Side-chain changes in a minibinder against a carboxymuconolactone decarboxylase family protein

The target, a carboxymuconolactone decarboxylase family protein from Halieaceae: MIDERFEAGMNVINELFPPTDGQEKPQPPYPEEIAADFAKFSVSTVMGDIWGREGLDKSKRALITIGALTVMDKPQQLKSYIEAALTLGVSRSEISEAIMHVSMYGGVPSAIQALAVAKEVFES

The starting 88-residue minibinder: GFREYLEELFKELAKENDKEDVEFLREKFFENLANPEKKHLGYGYFFYMVPPSRFEKLRERLKREGDEEALKELEEMNRFRLSRPSPF

This is the structural model for those sequences.
């Protein structure tokens, strides 16, 4: 059921990923059979239940997310969350330091790719 | 006008989906749309739940019927929808 958790998740999305003027982002289509249910689940849980928690500022959550996506080698999602971090007021230096920090834990090749993504976002 | 087209669309979606979910989305869409500062959040509710094929059917209907004001409103919604990341 769509409810207050979904609404909280939508508010978080608006804060992290405000509308982009006139440019439609391609999204991977989910299979039609599950697309609505997956959206209900993911918006409510990831954005509503976790990102909406009071105990840690969203700017700090963004740095954790950047670190995780660096280690996981997820450059498309990483680009989105670097953009979200900048929207939240996180500095380019802080983003770069987060990637540097996780290079010790996730490996230098992953950090090299992530720094290239960060440079692309900073220069766009 | 444009609201009547959307009310018809939500009624059709309720035949294919959970009626309470559709009503929640409808209420949040119109509630946020009425506030100029929140209209893009309203567009988000619409686009999360309305299949692209249904949006295109509505667009083609508005073109065919020549309702320029409604079509302008529909195109504004499409221009300024929220970006949605893939959850992980």
């Amino acid at each position: 059921m769509i409810d207050e958790r979904f609404e909280a998740g939508m508010n978080v999305i608006n804060e992290l990923f405000p509308p982009t003027d006139g440019q439609e982002k391609p999204q991977p289509p989910y299979p039609e059979e599950i697309a609505a249910d997956f959206a209900k689940f993911s918006v409510s849980t990831v954005m509503g239940d976790i990102w909406g928690r009071e105990g840690l500022d969203k700017s700090k959550r963004a740095l954790i997310t950047i670190g995780a996506l660096t280690v996981m080698d997820k450059p498309q999602q990483l680009k989105s969350y670097i953009e979200a971090a900048l929207t939240l007021g996180v500095s380019r230096s802080e983003i770069s330091e987060a990637i540097m920090h996780v290079s010790m834990y996730g490996g230098v090749p992953s950090a090299i790719q992530a720094l290239a993504v960060a440079k692309e976002v900073f220069e766009s | 006008g444009f609201r009547e087209y959307l009310e018809e669309l939500f009624k059709e979606l309720a035949k294919e989906n959970d009626k309470e979910d559709v009503e929640f989305l409808r209420e949040k869409f119109f509630e946020n749309l009425a506030n100029p500062e929140k209209k893009h959040l309203g567009y988000g509710y619409f686009f999360y739940m309305v299949p692209p094929s249904r949006f295109e059917k509505l667009r083609e209907r508005l073109k065919r019927e020549g309702d320029e004001e409604a079509l302008k409103e529909l195109e504004e919604m499409n221009r300024f929808r929220l970006s949605r990341p893939s959850p992980f």

The site took in the target's N-terminus, a helical surface carrying F6, M10 and N14, the proline-rich loop after it, and helical residues around K40 and S80. At the start, binder helix 2 lay against target I2, with salt bridges from binder D21 to target K40 and from binder K28 to target E7. Helix 3 covered target F6 and M10, and helix 5 reached the loop.

All structures and binding outcomes here were computed, and none was checked by experiment. Each step was built on the best design so far, called the reference, and was compared with it. Substitutions are always in the binder.

The first step was R61K, and predicted binding was reduced. R61, in helix 4, had no lasting contact with the target, yet the lysine variant could not be placed with confidence. The contacts do not explain this.

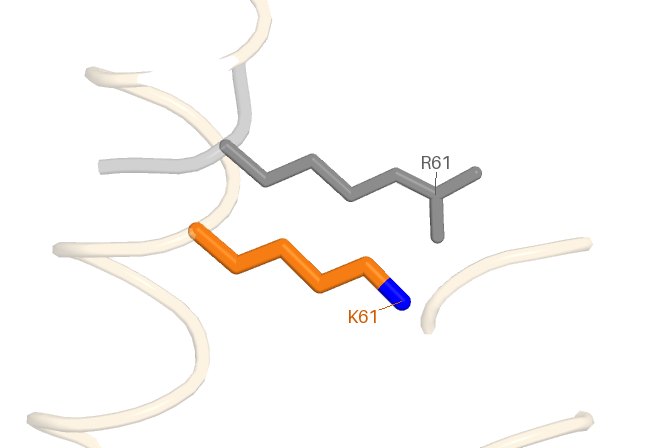
R61K, with no target residue near enough to draw; close-ups show the old side chain in gray, the new one in orange and target residues in blue. Only one of the repeated predictions is pictured each time, with dashes for its possible hydrogen bonds; a bond that most other predictions lack is treated as absent in the text.

With F24Y, the modelled interaction got weaker. F24, in helix 2, had rested on target I2 and D3, and the variant had no reliable pose. Tyrosine adds only a hydroxyl, which may have been hard to accommodate beside the nonpolar I2.

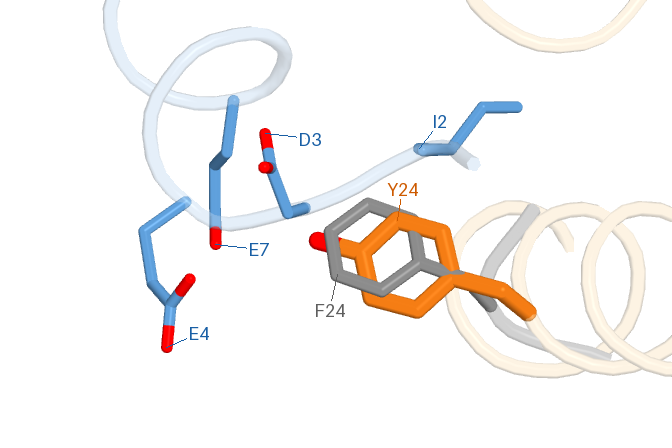
F24Y beside target I2, D3, E4 and E7.

H40N and S83A together were computed to be favorable. Asparagine kept the histidine's contact with target P19. In helix 5, S83 had touched target K25, whereas A83 sat against P19 and hydrogen-bonded through its backbone to T20. The pose shifted: binder F80 left target D21 for P19, binder R79 lost its salt bridge to that aspartate, and the backbone of binder L41 bonded to target N14. A better fit along the loop is a plausible cause, though neither substitution was tested alone. This pair became the reference.

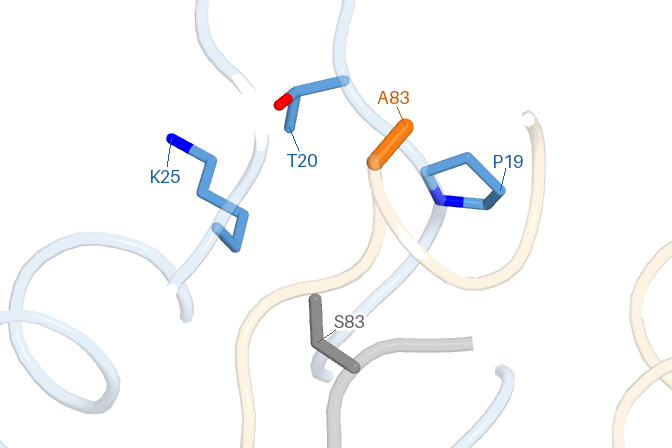
S83A near target P19, T20 and K25, with the old binder laid onto the new pose.

Y48W was predicted to destabilize the complex severely. Y48, in helix 3, had lain among target I2, F6, A36, A39 and K40, hydrogen-bonding to the A36 backbone. No trustworthy pose emerged with tryptophan, whose larger ring system probably did not fit.

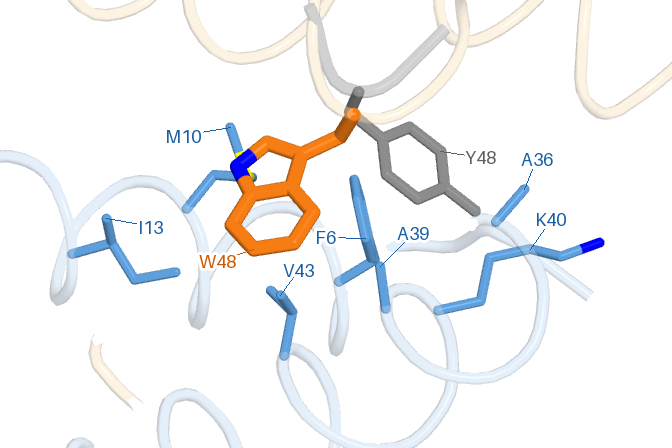
Y48W among target F6, M10, I13, A36, A39, K40 and V43.

Combining F24I, N40D and S53E left predicted binding greatly reduced. The original residues had touched target I2, touched P19 and hydrogen-bonded to E32, respectively. A glutamate facing E32 could be repelled, but the variant's placement was uncertain and any of the substitutions might have been responsible.

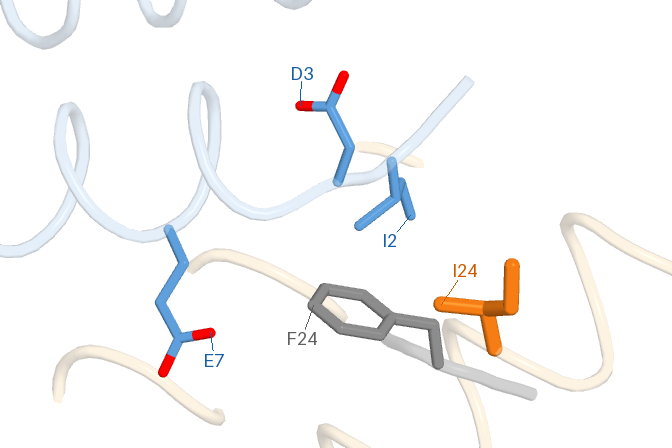
F24I beside target I2, D3 and E7.

The set F24Y, K28D and L41K was computed to be strongly unfavorable, and it gave no dependable pose. K28D put an acid where lysine had paired with target E7, and L41K put a charge where leucine had covered target M10 and N14. Both seem poor chemical matches, although F24Y had already been unfavorable by itself.

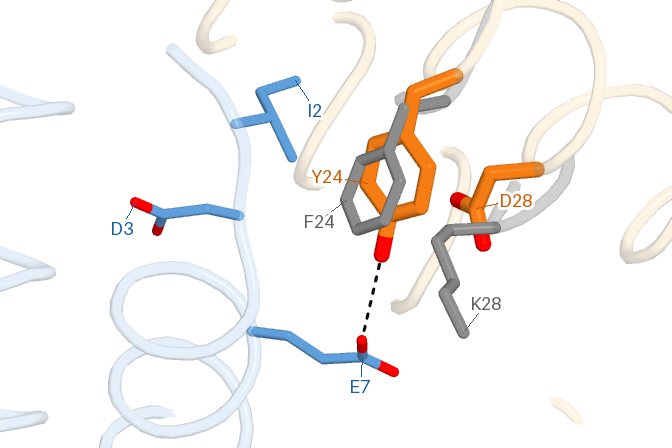
F24Y and K28D near target I2, D3 and E7.

After Y45L, the design was predicted to bind much more weakly. The helix 3 tyrosine had lain across target F6 and M10, and without it the binder could not be docked convincingly. Leucine is hydrophobic too, so the ring's reach and flat face probably mattered.

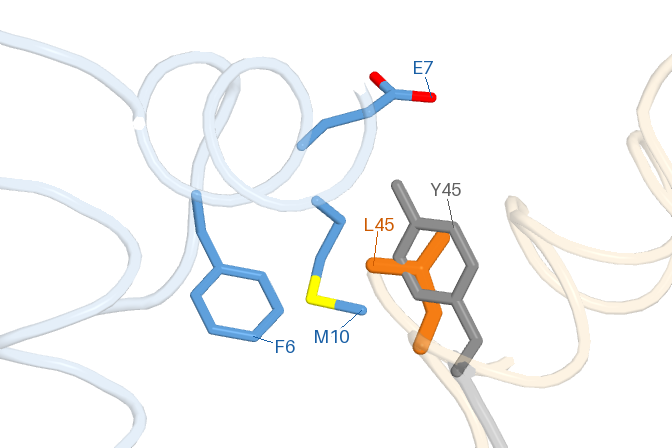
Y45L next to target F6, E7 and M10.

With L25M, L82V and A83V, the modelled interaction got far weaker. L25 had touched target I2, while L82 and A83 had made backbone hydrogen bonds to target K25 and T20. Valine branches close to the backbone and may have disturbed that pairing, but there was no credible pose to inspect and the effects could not be separated.

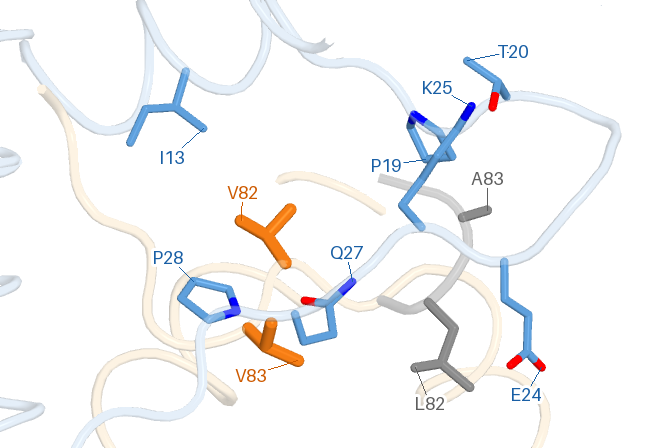
A83V and L82V near target P19, T20, E24, K25 and Q27, with the variant laid onto the earlier design's pose.

E20P, L41V and R81I were together predicted to destabilize the complex greatly, and the pose became unreliable. E20 and R81 had only grazed target M1 and Q27, whereas L41 had sat on target M10 and N14. Proline could have strained helix 2, or the shorter valine could have left a gap over M10.

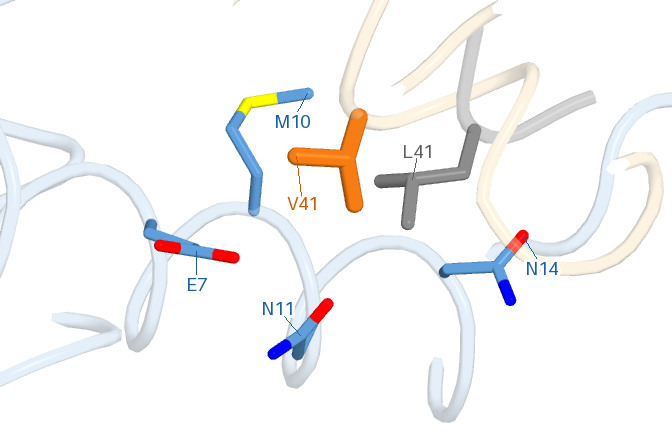
L41V facing target E7, M10, N11 and N14.

With N17S, Y48A and L82K, predicted binding improved. Binder position 17, in a loop, made no steady contact before or after. A48 gave up the tyrosine's broad contacts and touched only target M10, while neighboring binder M49 now reached target I2 and K40. K82 kept the leucine's backbone bond to target K25 and added a salt bridge to target E24, and the backbone of binder R81 bonded to target Q27. Extra room around helix 3 and the new charge pair may both have helped, despite the loss of the L41 bond to target N14. All three substitutions were carried forward.

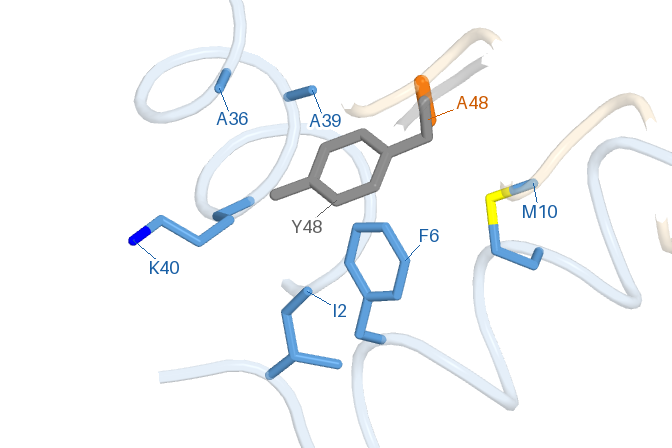
Y48A among target I2, F6, M10, A36, A39 and K40.

The pair P85V and S86Q, in the binder's C-terminal tail, was computed to be unfavorable. P85 had nestled among target F17, T20, K25, S80 and E83, and valine retained only F17 and K25. Q86 touched target P28 but lacked the serine's backbone bond to target S80. The tail appeared less well seated, through either substitution or both.

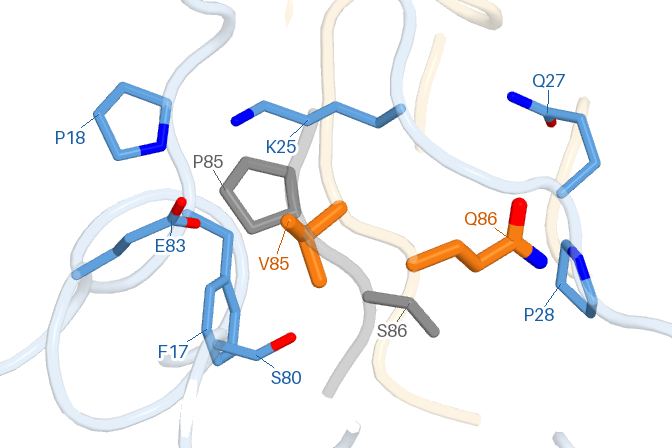
P85V and S86Q near target F17, K25, P28, S80 and E83.

P85S alone was predicted to bind much more weakly. Serine touched target F17 and hydrogen-bonded to target E83 but lost the proline's other contacts, and binder M49 came away from target I2 and K40. Together with the valine result, this suggests that proline's rigid, nonpolar ring suited the spot in a way that a new hydrogen bond could not replace.

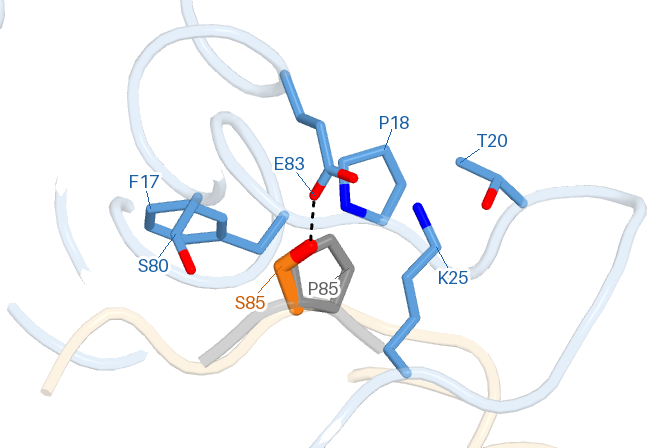
P85S among target F17, P18, T20, K25, S80 and E83.

F80Y left predicted binding essentially unchanged. Either ring lay against target P19, so the hydroxyl seems to have been tolerated without adding anything. The reference kept F80.

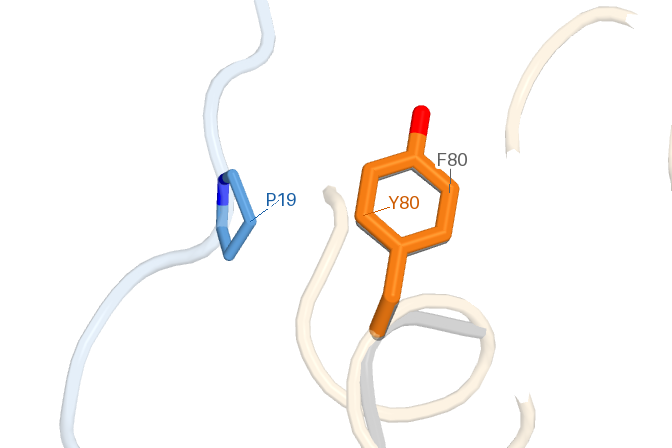
F80Y against target P19.

When K28Q and A83D were made together, the modelled interaction got weaker. D83 preserved the alanine's contacts with target P19 and T20, but Q28 only brushed target E7, where lysine had formed a salt bridge. The lost charge pair is the more visible explanation, though an acid near target E24 could also have carried a cost.

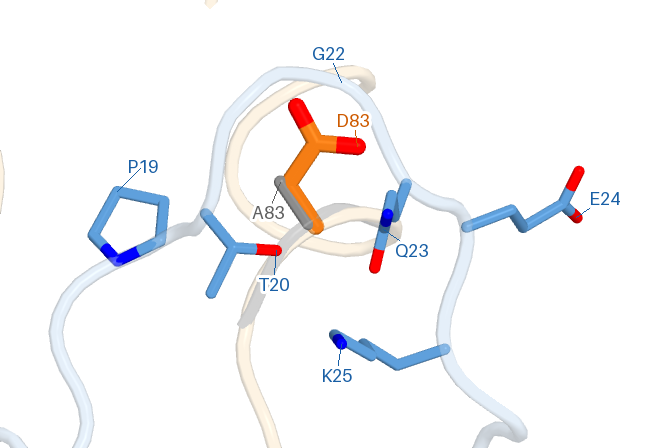
A83D along target P19, T20, G22, Q23, E24 and K25.

M49L was predicted to stabilize the complex. Leucine kept the methionine's contacts with target I2 and K40 and added F6, so its branched end probably filled this largely nonpolar patch better. Binder A83 lost a hydrogen bond to target T20, although their backbones stayed paired. L49 joined the reference.

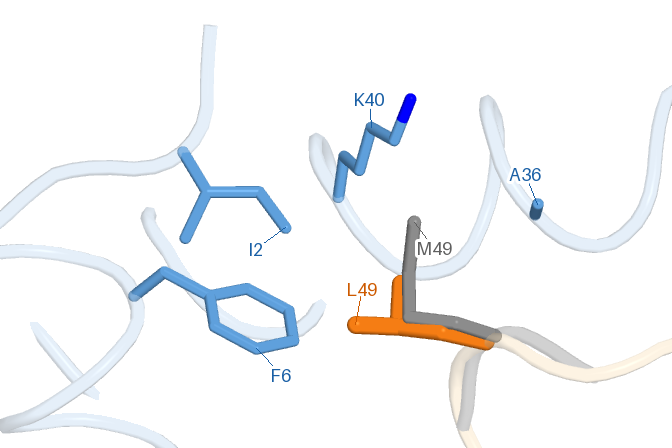
M49L among target I2, F6, A36 and K40.

K82H reduced predicted binding sharply. The salt bridge to target E24 and the backbone bond to K25 disappeared, and in a shifted pose histidine lay against target I13, N14, P18 and P19, hydrogen-bonding to N14. Binder F80 also left target P19, and binder R81 lost its bond to target Q27. The new contacts apparently could not make up for the lost alignment with the loop.

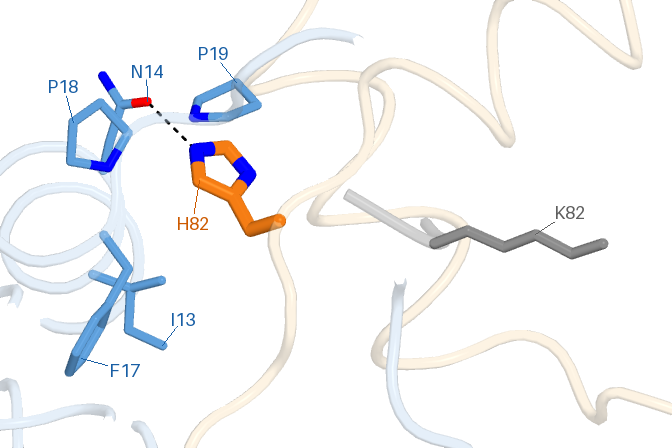
K82H near target I13, N14, F17, P18 and P19, with the old binder laid onto the new pose.

P51Q with F80M was computed to be highly unfavorable. The two positions still touched target E32 and P19, respectively, but binder A48 lost target M10 and binder L49 lost target I2. Removing the proline just after helix 3 may have loosened that helix, though the loss of the ring at position 80 could also have contributed.

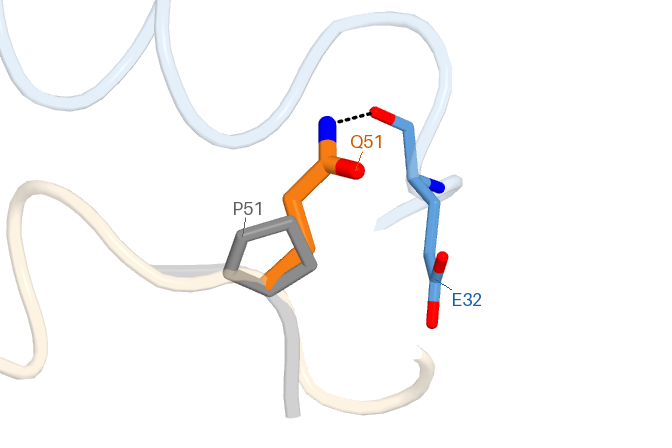
P51Q beside target E32.

The best design overall was the one reached with M49L, carrying N17S, H40N, Y48A, M49L, L82K and S83A. It had a confident modelled interface and was predicted to bind far more tightly than the start.

Its sequence: GFREYLEELFKELAKESDKEDVEFLREKFFENLANPEKKNLGYGYFFALVPPSRFEKLRERLKREGDEEALKELEEMNRFRKARPSPF

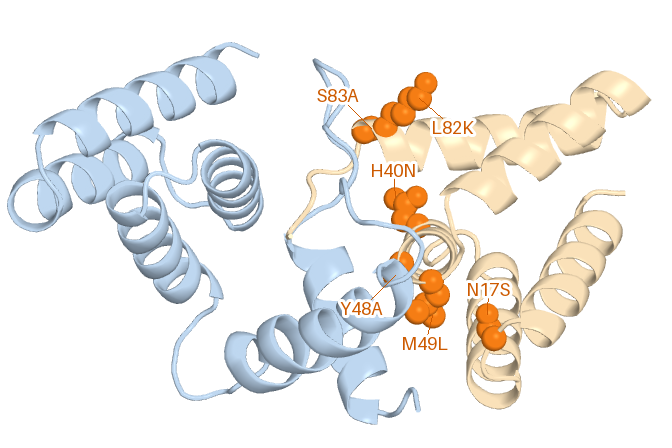
The whole final complex, with the target in pale blue, the binder in pale orange and the side chains that differ from the start as orange spheres.

For this target, the predictions favor nonpolar cover over its I2, F6 and M10, supplied by binder F24, L41, Y45 and L49, with room for a small residue at binder position 48. Around that patch they favor matched charges: binder D21 with target K40, binder K28 with target E7, and binder K82 with target E24. Along the target's loop, they favor phenylalanine or tyrosine at binder position 80 against P19, backbone hydrogen bonds from binder positions 81 to 83, and proline at binder position 85. The rest of the tail lay on the target too, with binder P87 on I13 and F17 and binder F88 on V43, V46 and M47, though neither was varied.

The clearest things to avoid in the binder, each computed to be unfavorable alone, are tyrosine at 24, leucine at 45, tryptophan at 48, lysine at 61, histidine at 82 and serine at 85. Removing the positive charge at 28 or replacing L41 also looks risky, but that evidence came only from combined substitutions.